# Redesigning a minibinder for a Rap1a/Tai family immunity protein

The target is a Rap1a/Tai family immunity protein from Polynucleobacter.

Target sequence: MKYRLYILASSLYVMATAQAVAQEKIRVPSTQEVISTCKTPSSPESRSFCIGYVTAVYDSYMVSRKPKKVESLICMNQPASTRDEVIADLTKWSDKHPEYAMEPAAGNILRFFSERFPCKKSVKR

Starting binder: SRVEELAQKVIDVYKQSLAETGSYRAAISAAIDTLREIFENSGLSKKEAIELIKLVQKRKDEVDAALQ

A model of the two together, with the target as the first chain:
């Protein structure tokens, strides 16, 4: 009886380790990948990843501009929009730009913010 | 159509990965990897690639809604 339990446990262990080995490379998330996590409401963990990623991109950009004279392209004076509304706008914007889907998410998130919250001297191309 | 068949391939990967792992993030990642392989190997025009992205987005939304 003990040997049957060992055999079953060994089989489960091997299957679990095989799945774990499949994940290992550092990848920059694509726009489509991040936006998909924003649009999956049945997964609170995916939604939290979306919010955290988008917020970190914005915050990192703003912090990197402050120590020098480089002007920001994003002007968020007094937000009239909630976080959920901004995320919804981002997903709608992304849907209008399928050509960006496989590009790095961080660049497109900043592009979206610069278009949604432009500064007076901002020039769009 | 070729674009519809390719989109269904991506969605089948998404659904299978979700069933096997129970993880939306893993399933999204697997679907994206499949899309990348398709773009590298299938010789799609830029127009076809854009249509594929749009169709995958639409069908993923439909799958997610049905799983609620």
């Amino acid at each position: 009886m003990k040997y049957r339990l060992y055999i079953l446990a060994s089989s489960l262990y091997v299957m679990a380790t095989a799945q774990a080995v499949a994940q290992e490379k550092i990848r920059v998330p694509s726009t489509q990948e991040v936006i998909s996590t924003c649009k999956t409401p049945s997964s609170p963990e995916s939604r939290s990843f979306c919010i955290g990623y988008v917020t970190a991109v914005y915050d990192s950009y703003m912090v990197s501009r402050k120590p020098k004279k480089v002007e920001s392209l994003i002007c968020m004076n007094q937000p009239a929009s909630t976080r959920d509304e901004v995320i919804a706008d981002l997903t709608k914007w992304s849907d209008k730009h399928p050509e960006y889907a496989m590009e790095p998410a961080a660049g497109n998130i900043l592009r979206f913010f610069s278009e949604r919250f432009p500064c007076k001297k901002s020039v769009k191309r | 159509s070729r674009v519809e068949e390719l989109a269904q391939k991506v969605i089948d990967v998404y659904k299978q990965s979700l069933a096997e792992t129970g993880s939306y993030r893993a399933a999204i990642s697997a679907a994206i990897d499949t899309l990348r392989e398709i773009f590298e190997n299938s010789g799609l025009s830029k127009k076809e690639a854009i249509e594929l992205i749009k169709l995958v987005q639409k069908r993923k939304d439909e799958v997610d809604a049905a799983l609620q």

All structures and binding effects here are model predictions, and experiments might show something different.

## S29R and I32V

On binder helix 2, S29 hydrogen-bonds to target R27, and I32 packs against target Q32 and E33. How should this variant rank against the starting binder?

Above it, in predicted binding. R29 forms a salt bridge with target E24, which may outweigh sitting near the positive R27, while V32 keeps isoleucine's partners. This becomes the parent sequence.

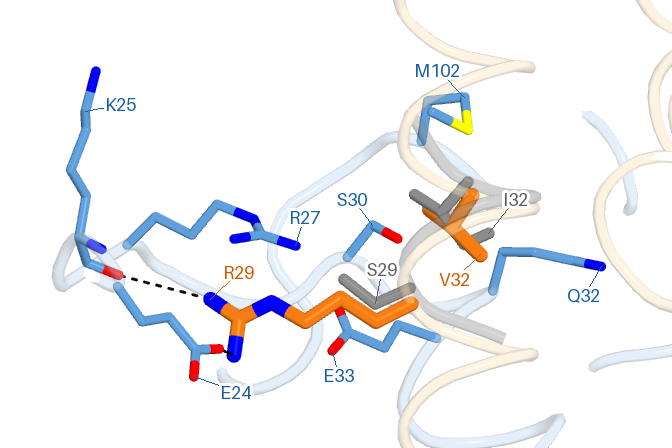
S29R and I32V near target E24, R27, Q32 and E33, with old side chains gray, new ones orange and target residues blue. Throughout, dashed lines are the polar contacts of just the one model drawn; a bond that most other predictions lack is treated as absent in the text.

## I28V, R29Y, F39H and Q68L

Binder I28 rests on target E33, S36 and T37, R29 pairs with target E24, F39 lies against target M102, and the terminal Q68 grazes target P41 and S42. Would you expect these mutations to loosen the hold?

Yes, the predicted hold loosens sharply, and no reliable pose emerges. Trimming I28 and removing R29's charge are both plausible causes.

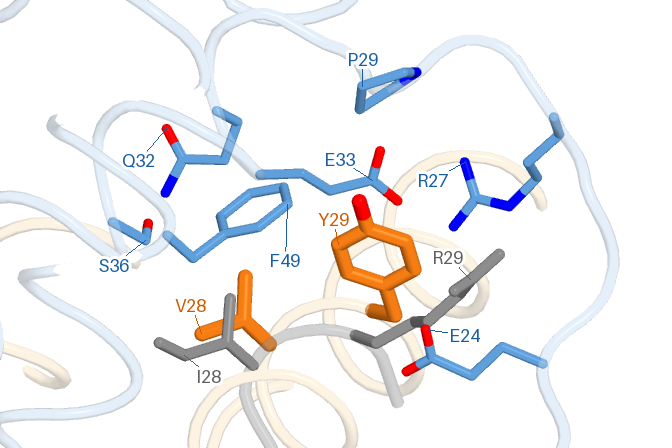
R29Y and I28V near target E24, R27, E33 and S36.

## R25S, I28R and D64S

Binder R25 bridges to target E33 and packs on F49, beside the patch that binder I28 covers. On helix 3, D64 just brushes target T40. Do these mutations improve binding, or are they a liability?

They are a major predicted liability, leaving the binder's placement uncertain. Serine is probably too short to replace R25, and arginine may fit poorly in isoleucine's spot.

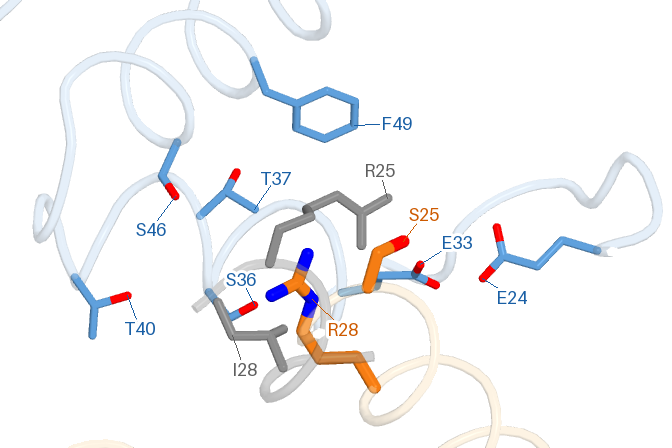
I28R and R25S near target E33, S36, T37 and F49.

## Y24F, I28N and D33L

Binder Y24 lies across target T40, S42 and S43, hydrogen-bonding to S42. I28 sits against the target's E33–T37 stretch, and binder D33 pairs with target R27. Does binding go up, go down or stay flat?

Far down, by prediction, with no dependable pose. The variant sheds a hydroxyl and a salt-bridging carboxylate while making position 28 polar, and any of these could contribute.

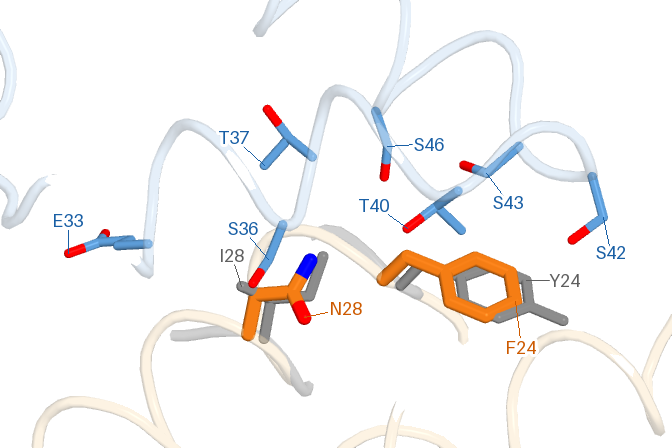
Y24F and I28N near target E33, S36, T40 and S42.

## F39Y and K60M

Binder F39 contacts target M102, and K60, on helix 3, hydrogen-bonds to target T40. What is the verdict on changing both?

Neutral, as modelled. Y39 still packs on M102, while M60 only skims target S36. Binder Y24 loses its bond to target S42, but binder S23 gains one to target E45, so gains may offset losses. The parent sequence stays.

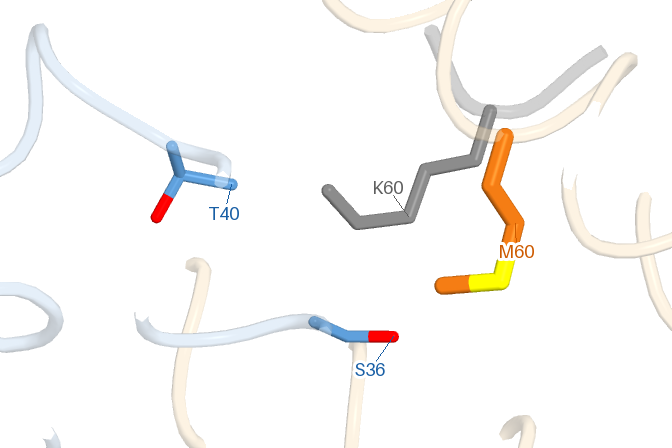
K60M beside target S36 and T40.

## Y24H, R29N, V32H and I53F

Binder Y24 bonds to target S42, R29 pairs with target E24, and V32 meets target Q32 and E33. On helix 3, I53 covers target P98, A101 and M102. Is this variant an upgrade?

No, a predicted downgrade. H24 touches only target T40 and S43, N29 trades the salt bridge for a hydrogen bond to target R27, and H32 keeps only target E33. F53 adds a backbone hydrogen bond with target Q32, but binder Q57 loses its bond there. The bulkier rings at 32 and 53 may crowd this area.

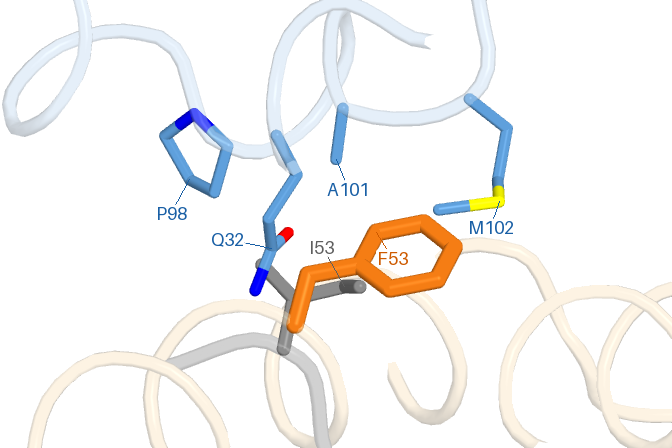
I53F among target Q32, P98, A101 and M102.

## S23E and I28K

Binder S23, in a loop, lightly touches target E45, while I28 packs on target E33, S36 and T37. Where should this variant rank against the parent sequence?

Far below it in predicted binding, without a trustworthy pose. E23 could repel target E45, and lysine would bring a charge into a spot that seems to suit hydrophobic packing.

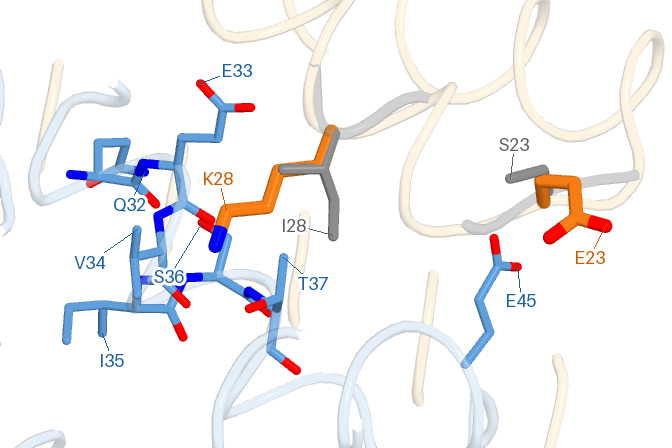
I28K and S23E near target E33, S36, T37 and E45, with the variant laid onto the parent's pose.

## L35V, R36K and D64K

Binder L35 grazes target Q32 and M102, R36 packs on M102 near target R27, and D64 skims target T40. Would you expect a looser hold?

Yes, much looser in the prediction, and no convincing pose is found. The modest original contacts do not explain so large a drop, though valine's weaker preference for helices might contribute.

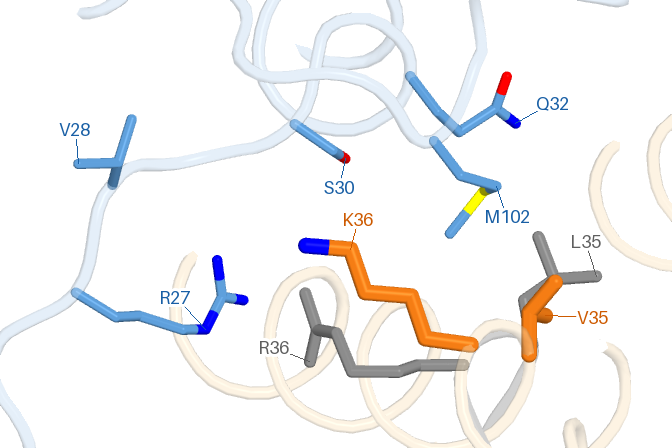
R36K and L35V near target R27, Q32 and M102.

## R36E and I53N

Binder R36 leans on target M102, close to the like-charged R27, and binder I53 covers target P98, A101 and M102. Do these mutations help or hurt?

They hurt predicted binding badly, leaving the pose unresolved. Glutamate might seem a better neighbor for R27, but both mutations reduce the nonpolar surface available to M102, and asparagine probably suits that hydrophobic patch poorly.

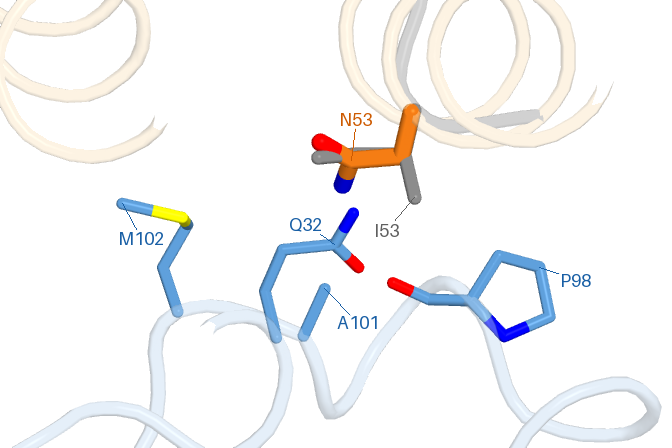
I53N by target P98, A101 and M102, with the variant laid onto the parent's pose.

## R2K, R29A and K54E

Binder R2, on helix 1, has no lasting target contact. R29 pairs with target E24, and K54 rests on target P98. Up, down or flat?

Predicted binding goes steeply down. The binder shifts, none of the new residues holds a steady contact, and Y24 loses its bond to target S42. Losing contacts on both helices may be what lets it slide.

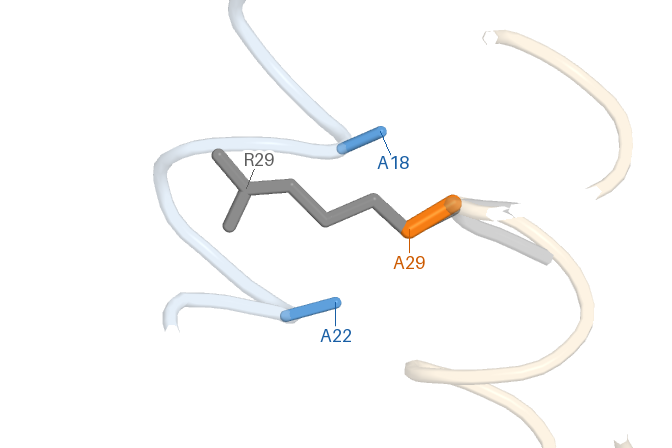
R29A with target A18 and A22, showing the old binder laid onto the new pose.

## Y24T, R25K, F39I and I50V

Binder Y24 spans target T40, S42 and S43, and R25 meets target E33 and F49. F39 contacts target M102, and I50 contacts target P98. What is the verdict?

Strongly detrimental, the model predicts, and the pose moves. T24 misses S42, K25 forms a backbone hydrogen bond with target S46 but no salt bridge, I39 hardly reaches M102, and V50 stays on P98. Binder V32 and Q57 both lose contacts with target Q32, so several small losses may add up.

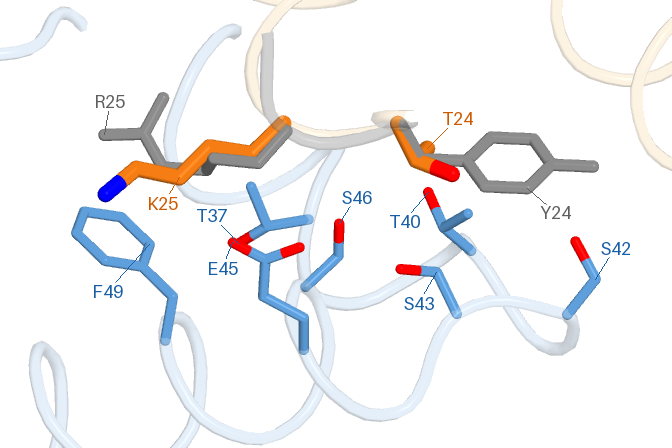
Y24T and R25K near target T40, S43, S46 and F49.

## Y24E, I28R and R29A

Binder Y24 covers target T40, S42 and S43, I28 sits on target E33, S36 and T37, and R29 bridges to target E24. Is this an upgrade?

No, a severe predicted downgrade with no settled pose. Two packing residues become charged and a salt-bridge partner disappears, so the cause could be shared.

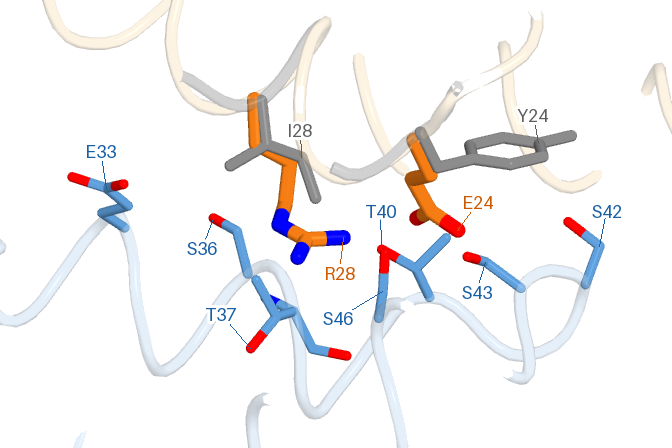
I28R and Y24E near target E33, S36, T40 and S42, with the variant laid onto the parent's pose.

## R29A and K60I

Binder R29 pairs with target E24, and K60 hydrogen-bonds to target T40. How does this variant compare with the parent sequence?

Its predicted binding ranks far lower. A29 only brushes target R27 and E33, I60 makes no stable contact, and binder I28 slips off target T37. Since the variant containing K60M was neutral, R29A is the likelier cause, though isoleucine could carry its own cost.

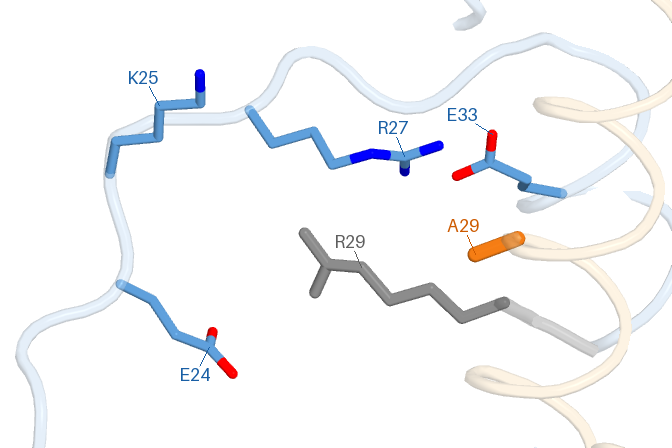
R29A near target E24, K25, R27 and E33.

## V32A, D33I, Q57A and D61N

Binder V32 packs on target Q32 and E33, and D33 pairs with target R27. On helix 3, Q57 hydrogen-bonds to target Q32 and D61 grazes target K39. Would you expect the hold to loosen?

Yes, it is predicted to loosen greatly, and the binder finds no reliable position. The alanines likely leave target Q32 poorly supported, and isoleucine cannot replace D33's salt bridge.

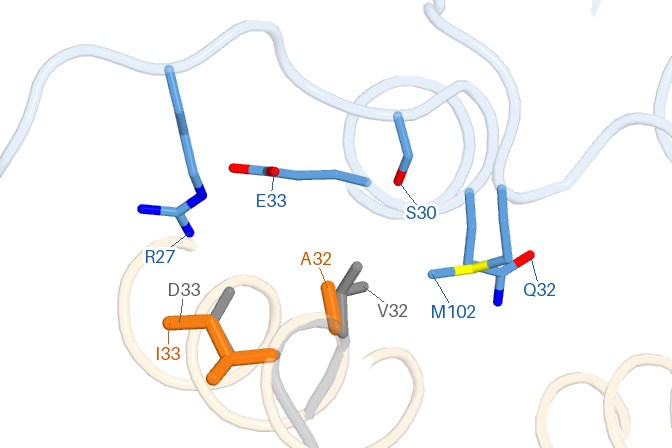
V32A and D33I near target R27, Q32 and E33, with the variant laid onto the parent's pose.

## V13T, S17T, Y24H and I53V

Binder V13 and S17, on helix 1, make no steady target contact. Y24 bonds to target S42, and I53 covers target P98, A101 and M102. Improvement or liability?

A predicted improvement, making this the new parent sequence. The threonines stay off the target, H24 packs on T40 and S43, and V53 keeps P98 and A101. Elsewhere, binder S23 and R25 gain contacts with target E45, and I50 with target E99. Smaller side chains may let the helices settle closer, but Y24H also appeared in a weaker variant, and no single mutation can be credited.

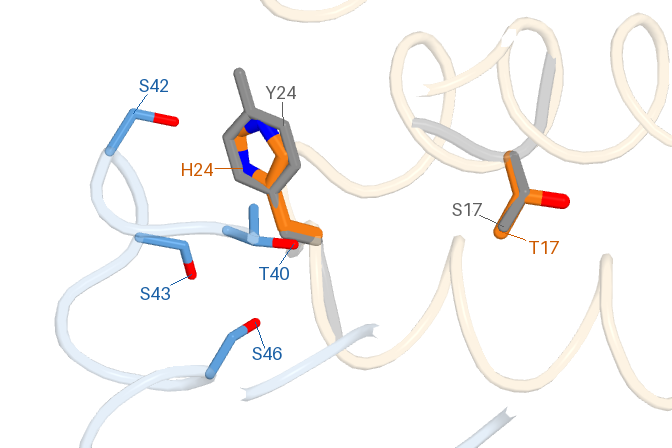
Y24H and S17T, shown with target T40, S42, S43 and S46.

## R25M, I50A and Q57N

Binder R25 now bridges to target E33, packs on E45 and F49, and makes a backbone hydrogen bond with S46. I50 touches target P98 and E99, and Q57 bonds to target Q32. Up, down or flat?

Up, in the prediction, and these mutations are kept. M25 gives up the salt bridge but packs on E45, S46 and F49, where its flexible nonpolar chain plausibly suits the aromatic ring. A50 retains P98, and N57 still bonds to Q32. Binder L35 packs more fully on target Q32, while S23 loses its bond to target E45.

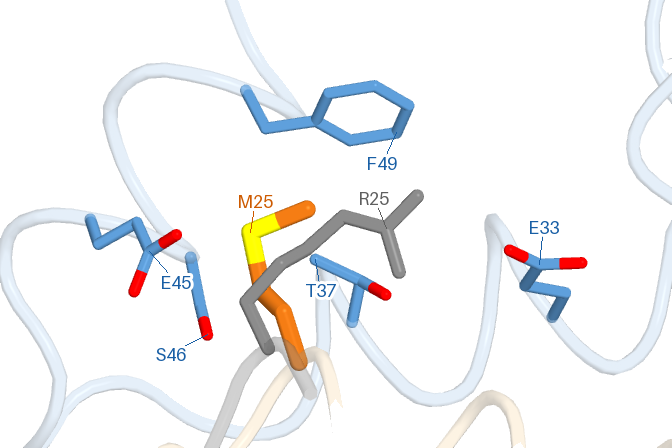
R25M among target E33, E45, S46 and F49.

## The resulting design

The best design carries V13T, S17T, Y24H, R25M, S29R, I32V, I50A, I53V and Q57N. Its predicted binding is far better than the starting binder's, with a confidently modelled interface.

Final sequence: SRVEELAQKVIDTYKQTLAETGSHMAAIRAAVDTLREIFENSGLSKKEAAELVKLVNKRKDEVDAALQ

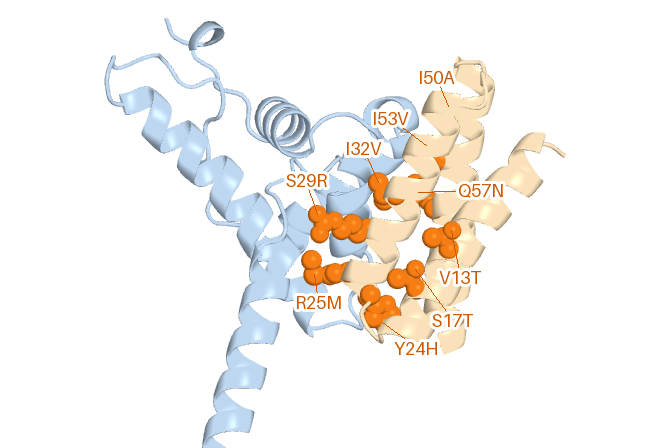
The final complex, with the target pale blue, the binder pale orange and the changed side chains as orange spheres.

## What this target wants

Every variant combines mutations, so these preferences are inferences. On binder helix 2, the predictions favor isoleucine at 28 against target E33, S36 and T37: every variant replacing it fares far worse. They also favor arginine at 29, although in the final model it lies against target R27 without the E24 salt bridge, so that bridge may not be the whole explanation.

Nearby, they favor histidine or tyrosine at 24 over target T40 and S43, methionine at 25 on target F49, valine at 32, and aspartate at 33 facing target R27. Binder L35, R36 and F39 surround target M102, with tyrosine apparently tolerated at 39.

On helix 3, they favor small nonpolar residues at 50 and 53 against target P98, with K54 alongside, and an amide at 57 to bond with target Q32. Binder K60 and D61 meet target T40 and K39, though K60's bond appears dispensable.

The predictions discourage polar or charged residues at 28, alanine at 29, asparagine or a bulky ring at 53, and removing D33's charge or the side chains that support target Q32.